Researcher: The target is a TfoX N-terminal domain-containing protein from unclassified Rhodospirillales, possibly just one domain of it.

Target sequence: MVSIFGTKDKKPPPSAPVPLNWARNKNGKFNKFVTLDVARAGIAGGGIFVLWHSGAKPRWVMVGASADLAKDIRKLLDDEELLEYNVHGGLFVSWAPVRPEYHAGVIKYLRESMKPLIDRGPPSPEDVDPIPVTAPGGAGRPNE

Starting 63-residue minibinder: SEQLERDIQEAKDLIDMIEQAEVLMRMMEDAGETESPDYLALKAEKAQLEARLAEVLARIAAQ

The two are predicted to dock like this:
Amino acid sequence: MVSIFGTKDKKPPPSAPVPLNWARNKNGKFNKFVTLDVARAGIAGGGIFVLWHSGAKPRWVMVGASADLAKDIRKLLDDEELLEYNVHGGLFVSWAPVRPEYHAGVIKYLRESMKPLIDRGPPSPEDVDPIPVTAPGGAGRPNE
Amino acid sequence: SEQLERDIQEAKDLIDMIEQAEVLMRMMEDAGETESPDYLALKAEKAQLEARLAEVLARIAAQ
């Protein structure tokens, strides 16, 4: 696969998922959402964020695209509907850098594949092609 | 000793990482996605973490 969303003048490869670099802390663990120190977590730029809970039947809770991940994740720490899911064994969060031109395609794919419990905003446009990407826990390499 | 304390902390971190992988795998199992590339990658990651944990536990036991 060419570099992440590289040259547009080549035909795309078969529908293998594009690996995303889902954030972990320096110990290789995903961040607990309610104790996340946004200022120290190394969050920069735009991309995709996901949240899930770790209860007895764990579920994806929210997925979103953001032009400013740190700003949007900080706002989510005050989101009462989201925070109610922390009672189910805890909320976890990750994010991945994605260039803005791919946000709509990636989020279209992830909303359909993850079926998050909180699904906000209008449906993805039908004329946007979904871009298959990996979910958190793929190759497992620490971000940095 | 300082080395023993580091090994105990590494084991705790590895246990936590294995549990996180298990949660994500359980999500995919409940959704019927056990043949997906994501699930297979999680399974491989968990196996690597388990192998590393066994190494660390062996060092602790050799104290």

What is the site like?

Modeller: Binder helix 1 lies across the target's K29, F30 and P58 and its strand residues W52 and W60. Helix 2 meets target P17, R24 and the loop around A135. All structures and outcomes here are computed predictions, not measurements.

Researcher: What does Q20M/L24F do on helix 1?

Modeller: The modelled interaction gets weaker. The binder shifts pose, and both positions leave target F30. Methionine cannot replace Q20's side-chain hydrogen bond to that backbone, which may matter, though F24 still reaches target W52 and W60.

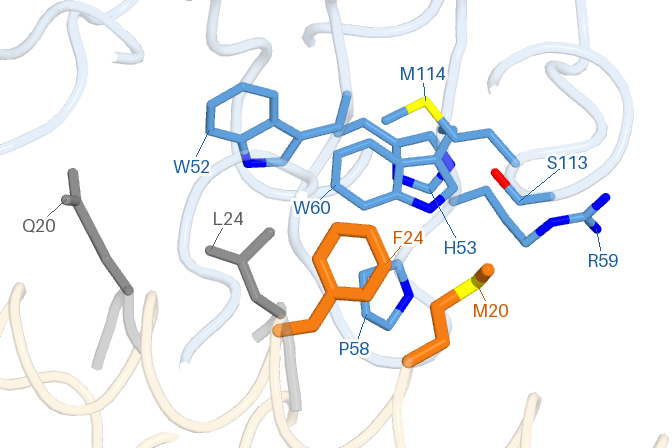
Q20M/L24F near target W52, P58 and W60, with old side chains gray, new ones orange and target residues blue. Here and below, any dashes link polar atoms that lie close in one sampled model; the discussion ignores those that don't recur across predictions.

Researcher: And A41L/E45L on helix 2?

Modeller: Predicted affinity is far lower, with no reliable pose. A41 only grazes target G138, so leucine may not fit, and L45 cannot keep glutamate's salt bridge to target R24.

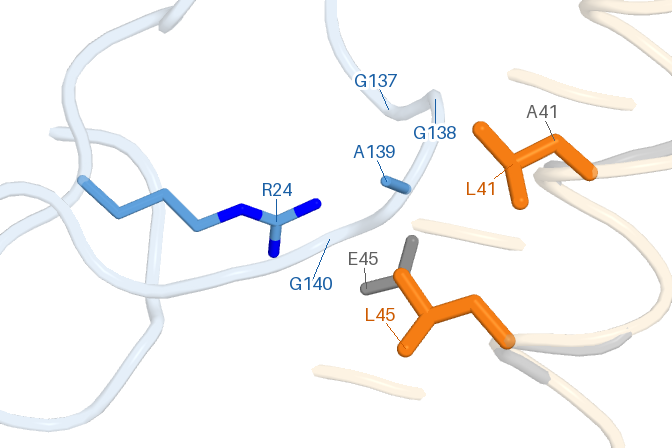
A41L/E45L overlaid on the earlier pose, near target R24 and G138.

Researcher: How about V23W/R26Y/L42S?

Modeller: It underperforms badly in silico, and its placement is uncertain. V23 and R26 normally rest on target P58, and L42 on target G137. The rings may crowd the proline, while serine offers less packing surface.

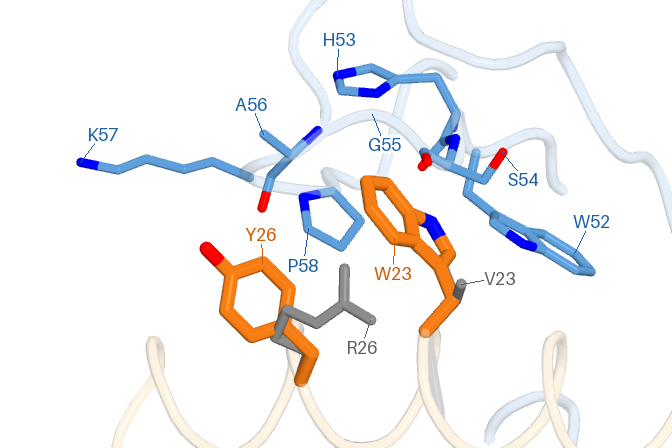
V23W and R26Y overlaid on the earlier pose, near target S54 and P58.

Researcher: What about Q20L/M27Y?

Modeller: The predicted effect is strongly negative, leaving no dependable pose. Leucine cannot hydrogen-bond to target F30, and tyrosine may be too rigid for M27's place among target W52, P58, R59 and W60.

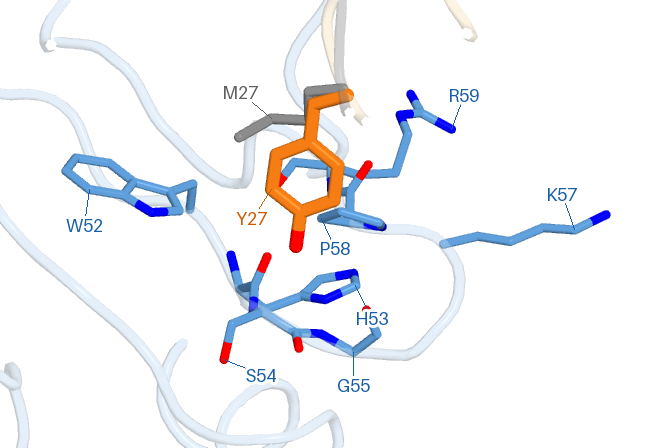
M27Y overlaid on the earlier pose, near target W52, P58 and R59.

Researcher: And M17G/M27R?

Modeller: This is computed to be very unfavorable, without a clear docking arrangement. Glycine removes the side chain lying on target G28 and K29 and can loosen a helix. Arginine brings charge to a largely hydrophobic patch beside target R59.

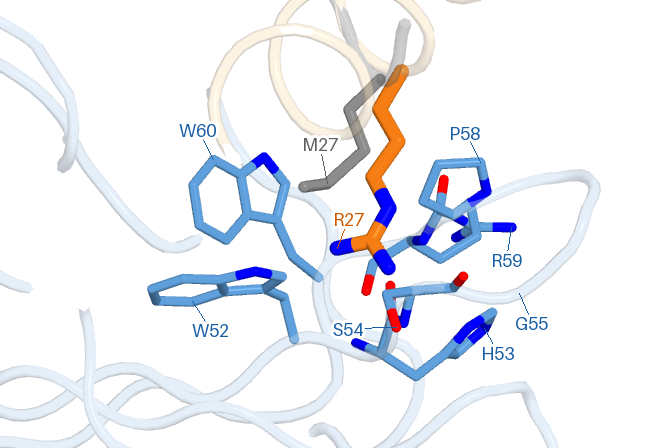
M27R overlaid on the earlier pose, near target R59 and W60.

Researcher: What happens with M17Y/E45V?

Modeller: The modelled interaction gets much weaker, and the pose is unresolved. Tyrosine puts bulk beside target G28 and K29, while valine cannot pair with target R24. Either could be responsible.

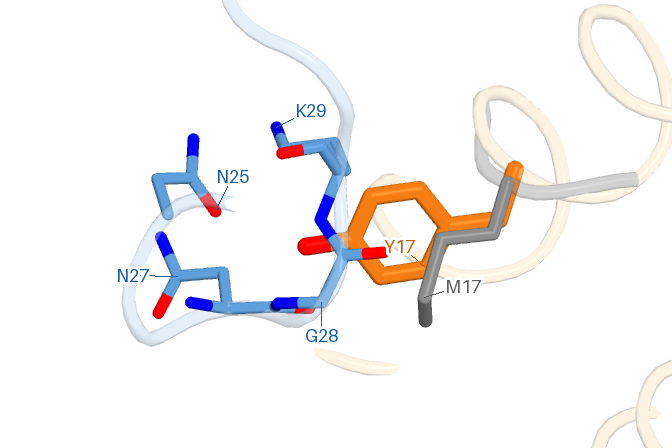
M17Y overlaid on the earlier pose, near target G28 and K29.

Researcher: How does M17L/V23A fare?

Modeller: Predicted affinity is about the same, so the starting binder remains the best design so far. L17 keeps target K29 but loses G28, and A23 keeps target P58 but loses S54. Binder D38 also stops packing against target A135. These contacts seem dispensable here.

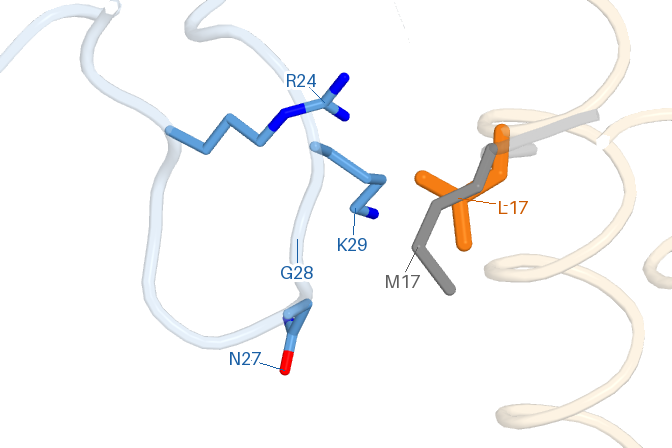
M17L near target G28 and K29.

Researcher: And M17A/E45L?

Modeller: It underperforms by a wide margin in silico, with no trustworthy pose. Alanine has less reach toward target K29, and the charge facing target R24 is gone again. The recurrence points to E45, though it never changes alone.

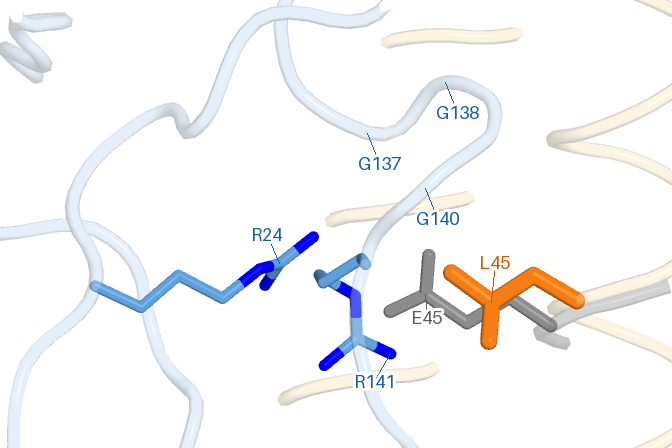
E45L near target R24 and G138.

Researcher: What about D13Q/M17D/Q20F?

Modeller: The predicted effect is sharply negative, and the binder cannot be placed reliably. All these positions originally meet target K29. The mutations remove D13's salt bridge, M17's nonpolar surface and Q20's capacity to hydrogen-bond to target F30, so the cause is unclear.

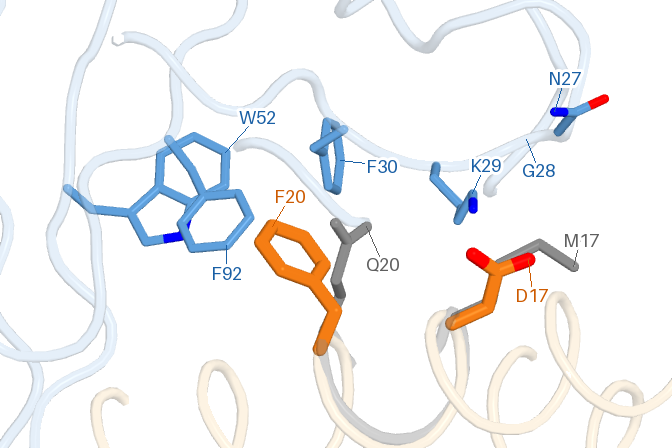
M17D and Q20F overlaid on the earlier pose, near target K29 and F30.

Researcher: What does M17Q/M27I give?

Modeller: Predicted affinity is much higher, making this the best design so far. Q17 keeps methionine's packing and adds hydrogen bonds to target R141 and the N27 backbone. I27 keeps M27's partners, perhaps fitting them more compactly. Binder A41 also gains target A139, and E45 pairs with target R141. Neither mutation can take sole credit.

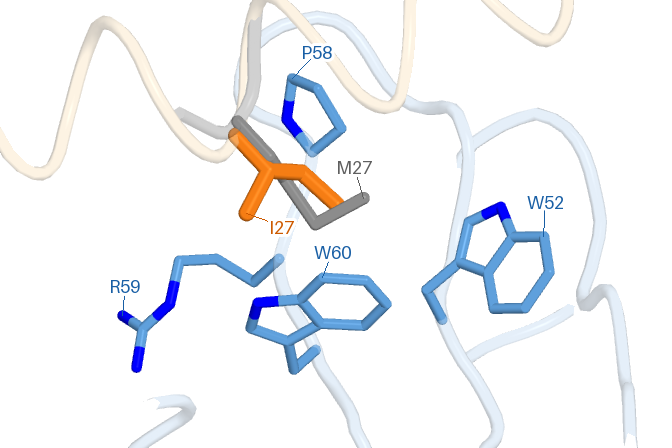
M27I among target W52, P58, R59 and W60.

Researcher: On that background, what about D13N/M28Y?

Modeller: It outperforms its parent in silico and is carried forward. N13 stays against target N27 but gives up aspartate's salt bridge to K29. Y28 lies against target W60, which methionine only brushed, so aromatic packing may help. Binder E45 gains target G138, although contacts with target W52, T134 and A139 drop away.

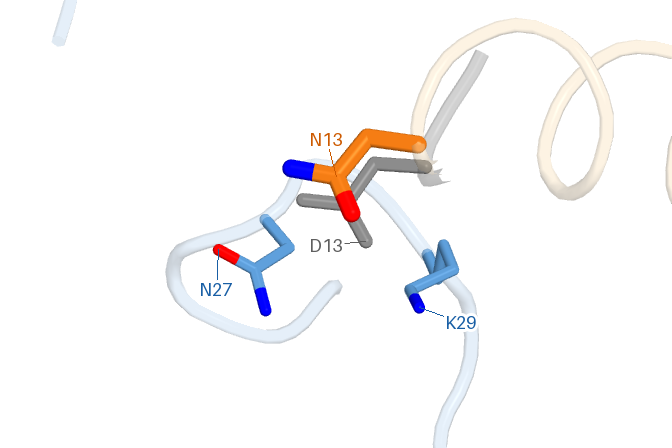
D13N near target N27 and K29.

Researcher: And L24I/Y28P?

Modeller: This candidate is computed to be unfavorable. I24 keeps leucine's partners, target F30, W52 and W60, but P28 loses tyrosine's hold on W60. Proline may also distort the helix, which could explain why binder D38 and E45 lose their hydrogen bonds to the target backbone.

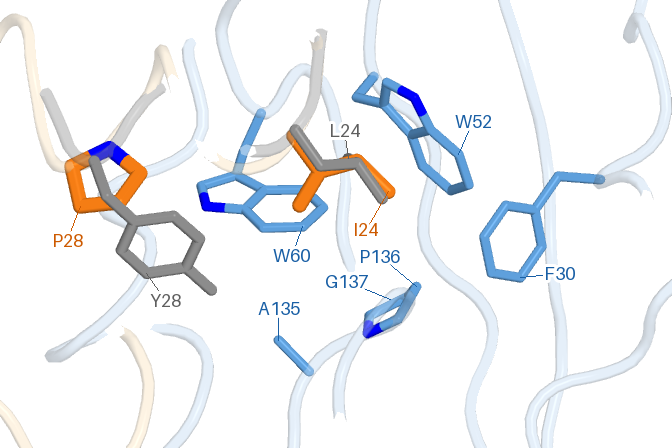
L24I/Y28P near target F30, W52 and W60.

Researcher: How about Q17N/Q20S/D38L?

Modeller: The modelled interaction gets far weaker. The shorter N17 and S20 hardly reach the target, losing hydrogen bonds to its N27, R141 and F30. L38 trades aspartate's bond to the target A135 backbone for packing on P17, Y109 and T134, which apparently does not compensate.

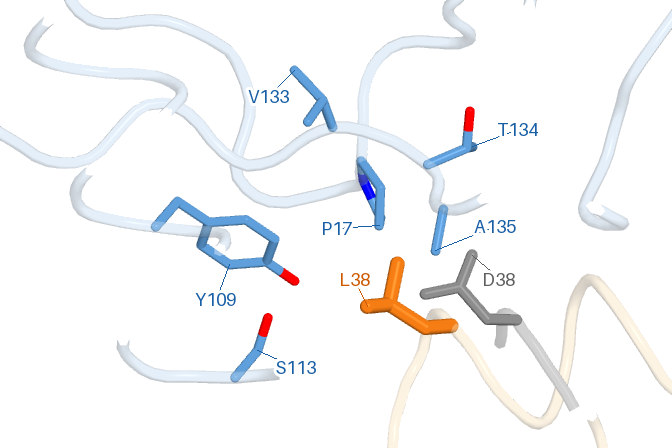
D38L near target P17, Y109, T134 and A135.

Researcher: What happens with R26K/L42M?

Modeller: The predicted effect is neutral, so neither mutation is kept. K26 rests on target P58 as arginine does, and M42 extends leucine's contact from target G137 to G138. Binder E45 loses target R24 and G138, so that salt bridge is not always essential in the model.

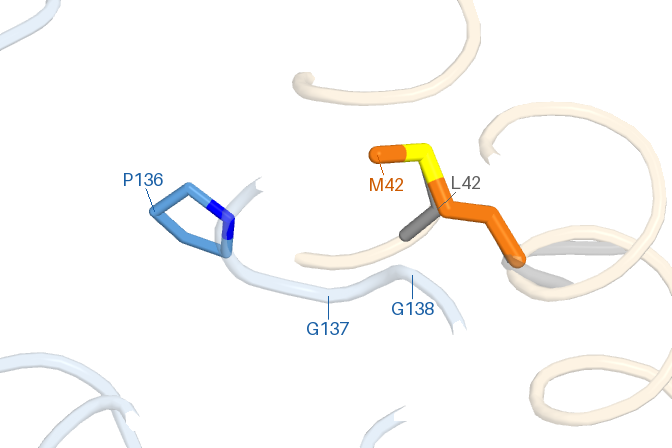
L42M near target G137 and G138.

Researcher: And Q17M/P37Y/D38Q?

Modeller: Predicted affinity is higher, and this becomes the best design so far. Proline 37 has no lasting contact in the parent, whereas Y37 packs on target P17 and P142, as aromatic rings often do with prolines. Q38 keeps the hydrogen bond to the target A135 backbone and adds another to G137. M17 gives up glutamine's hydrogen bonds, but binder N13 now bonds to target N27 and K29, possibly compensating.

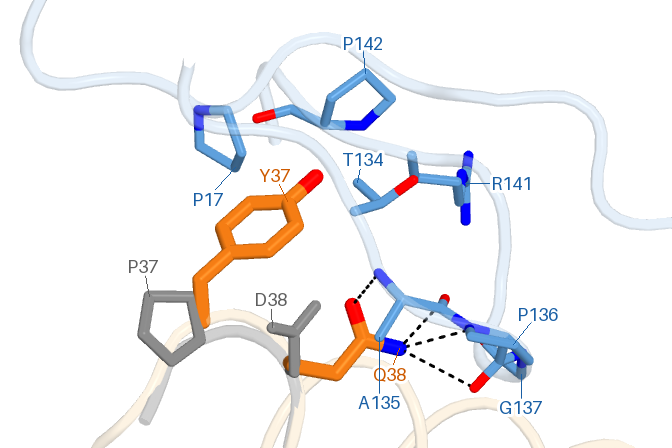
P37Y/D38Q near target P17, A135, G137 and P142.

Researcher: What about M17Q/E19I/Y37F?

Modeller: It underperforms severely in silico, with no credible pose. Glutamine has been tolerated at 17, binder E19 has no regular target partner, and phenylalanine keeps the ring that faces target P17 and P142. The contacts do not explain this result.

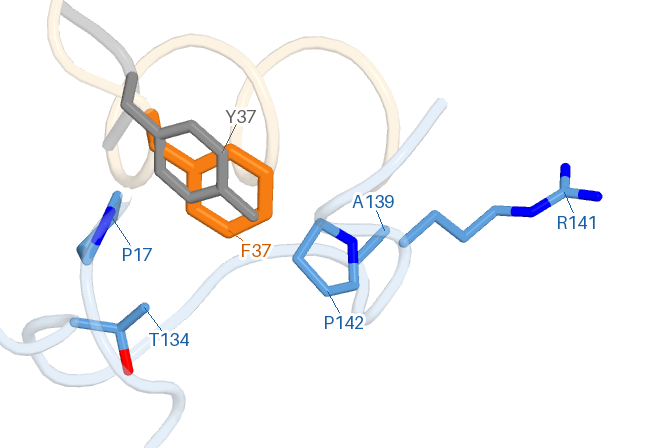
Y37F overlaid on the earlier pose, near target P17 and P142.

Researcher: Which design is best overall?

Modeller: The one carrying D13N/M27I/M28Y/P37Y/D38Q, with methionine restored at 17. Its predicted affinity is far higher than the starting binder's, and its interface is modelled with confidence.

Final sequence: SEQLERDIQEAKNLIDMIEQAEVLMRIYEDAGETESYQYLALKAEKAQLEARLAEVLARIAAQ

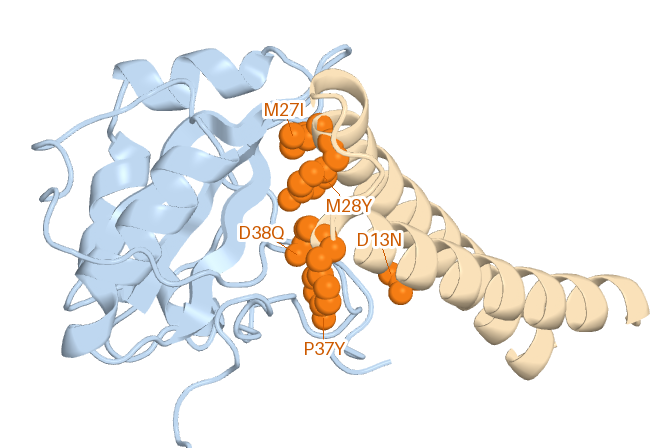
The final complex, target pale blue and binder pale orange, with side chains that differ from the start as orange spheres.

Researcher: What does this target want from a binder?

Modeller: On helix 1, the predictions favor hydrophobic L24, I27 and Y28 over the target's F30, W52, P58 and W60 patch. Around target N27, K29 and F30, they favor polar N13, acidic D16, methionine or glutamine at 17, and Q20 reaching the backbone. On helix 2, they favor Y37 against the target's prolines, Q38 bonding to its loop backbone, a small residue at 41 and acidic E45 near target R24.

They disfavor replacing Q20, hydrophobic residues at 45, tyrosine or arginine at 27, large rings at 23 and 26, and proline at 28. Every candidate combines mutations, so each of these preferences is an inference.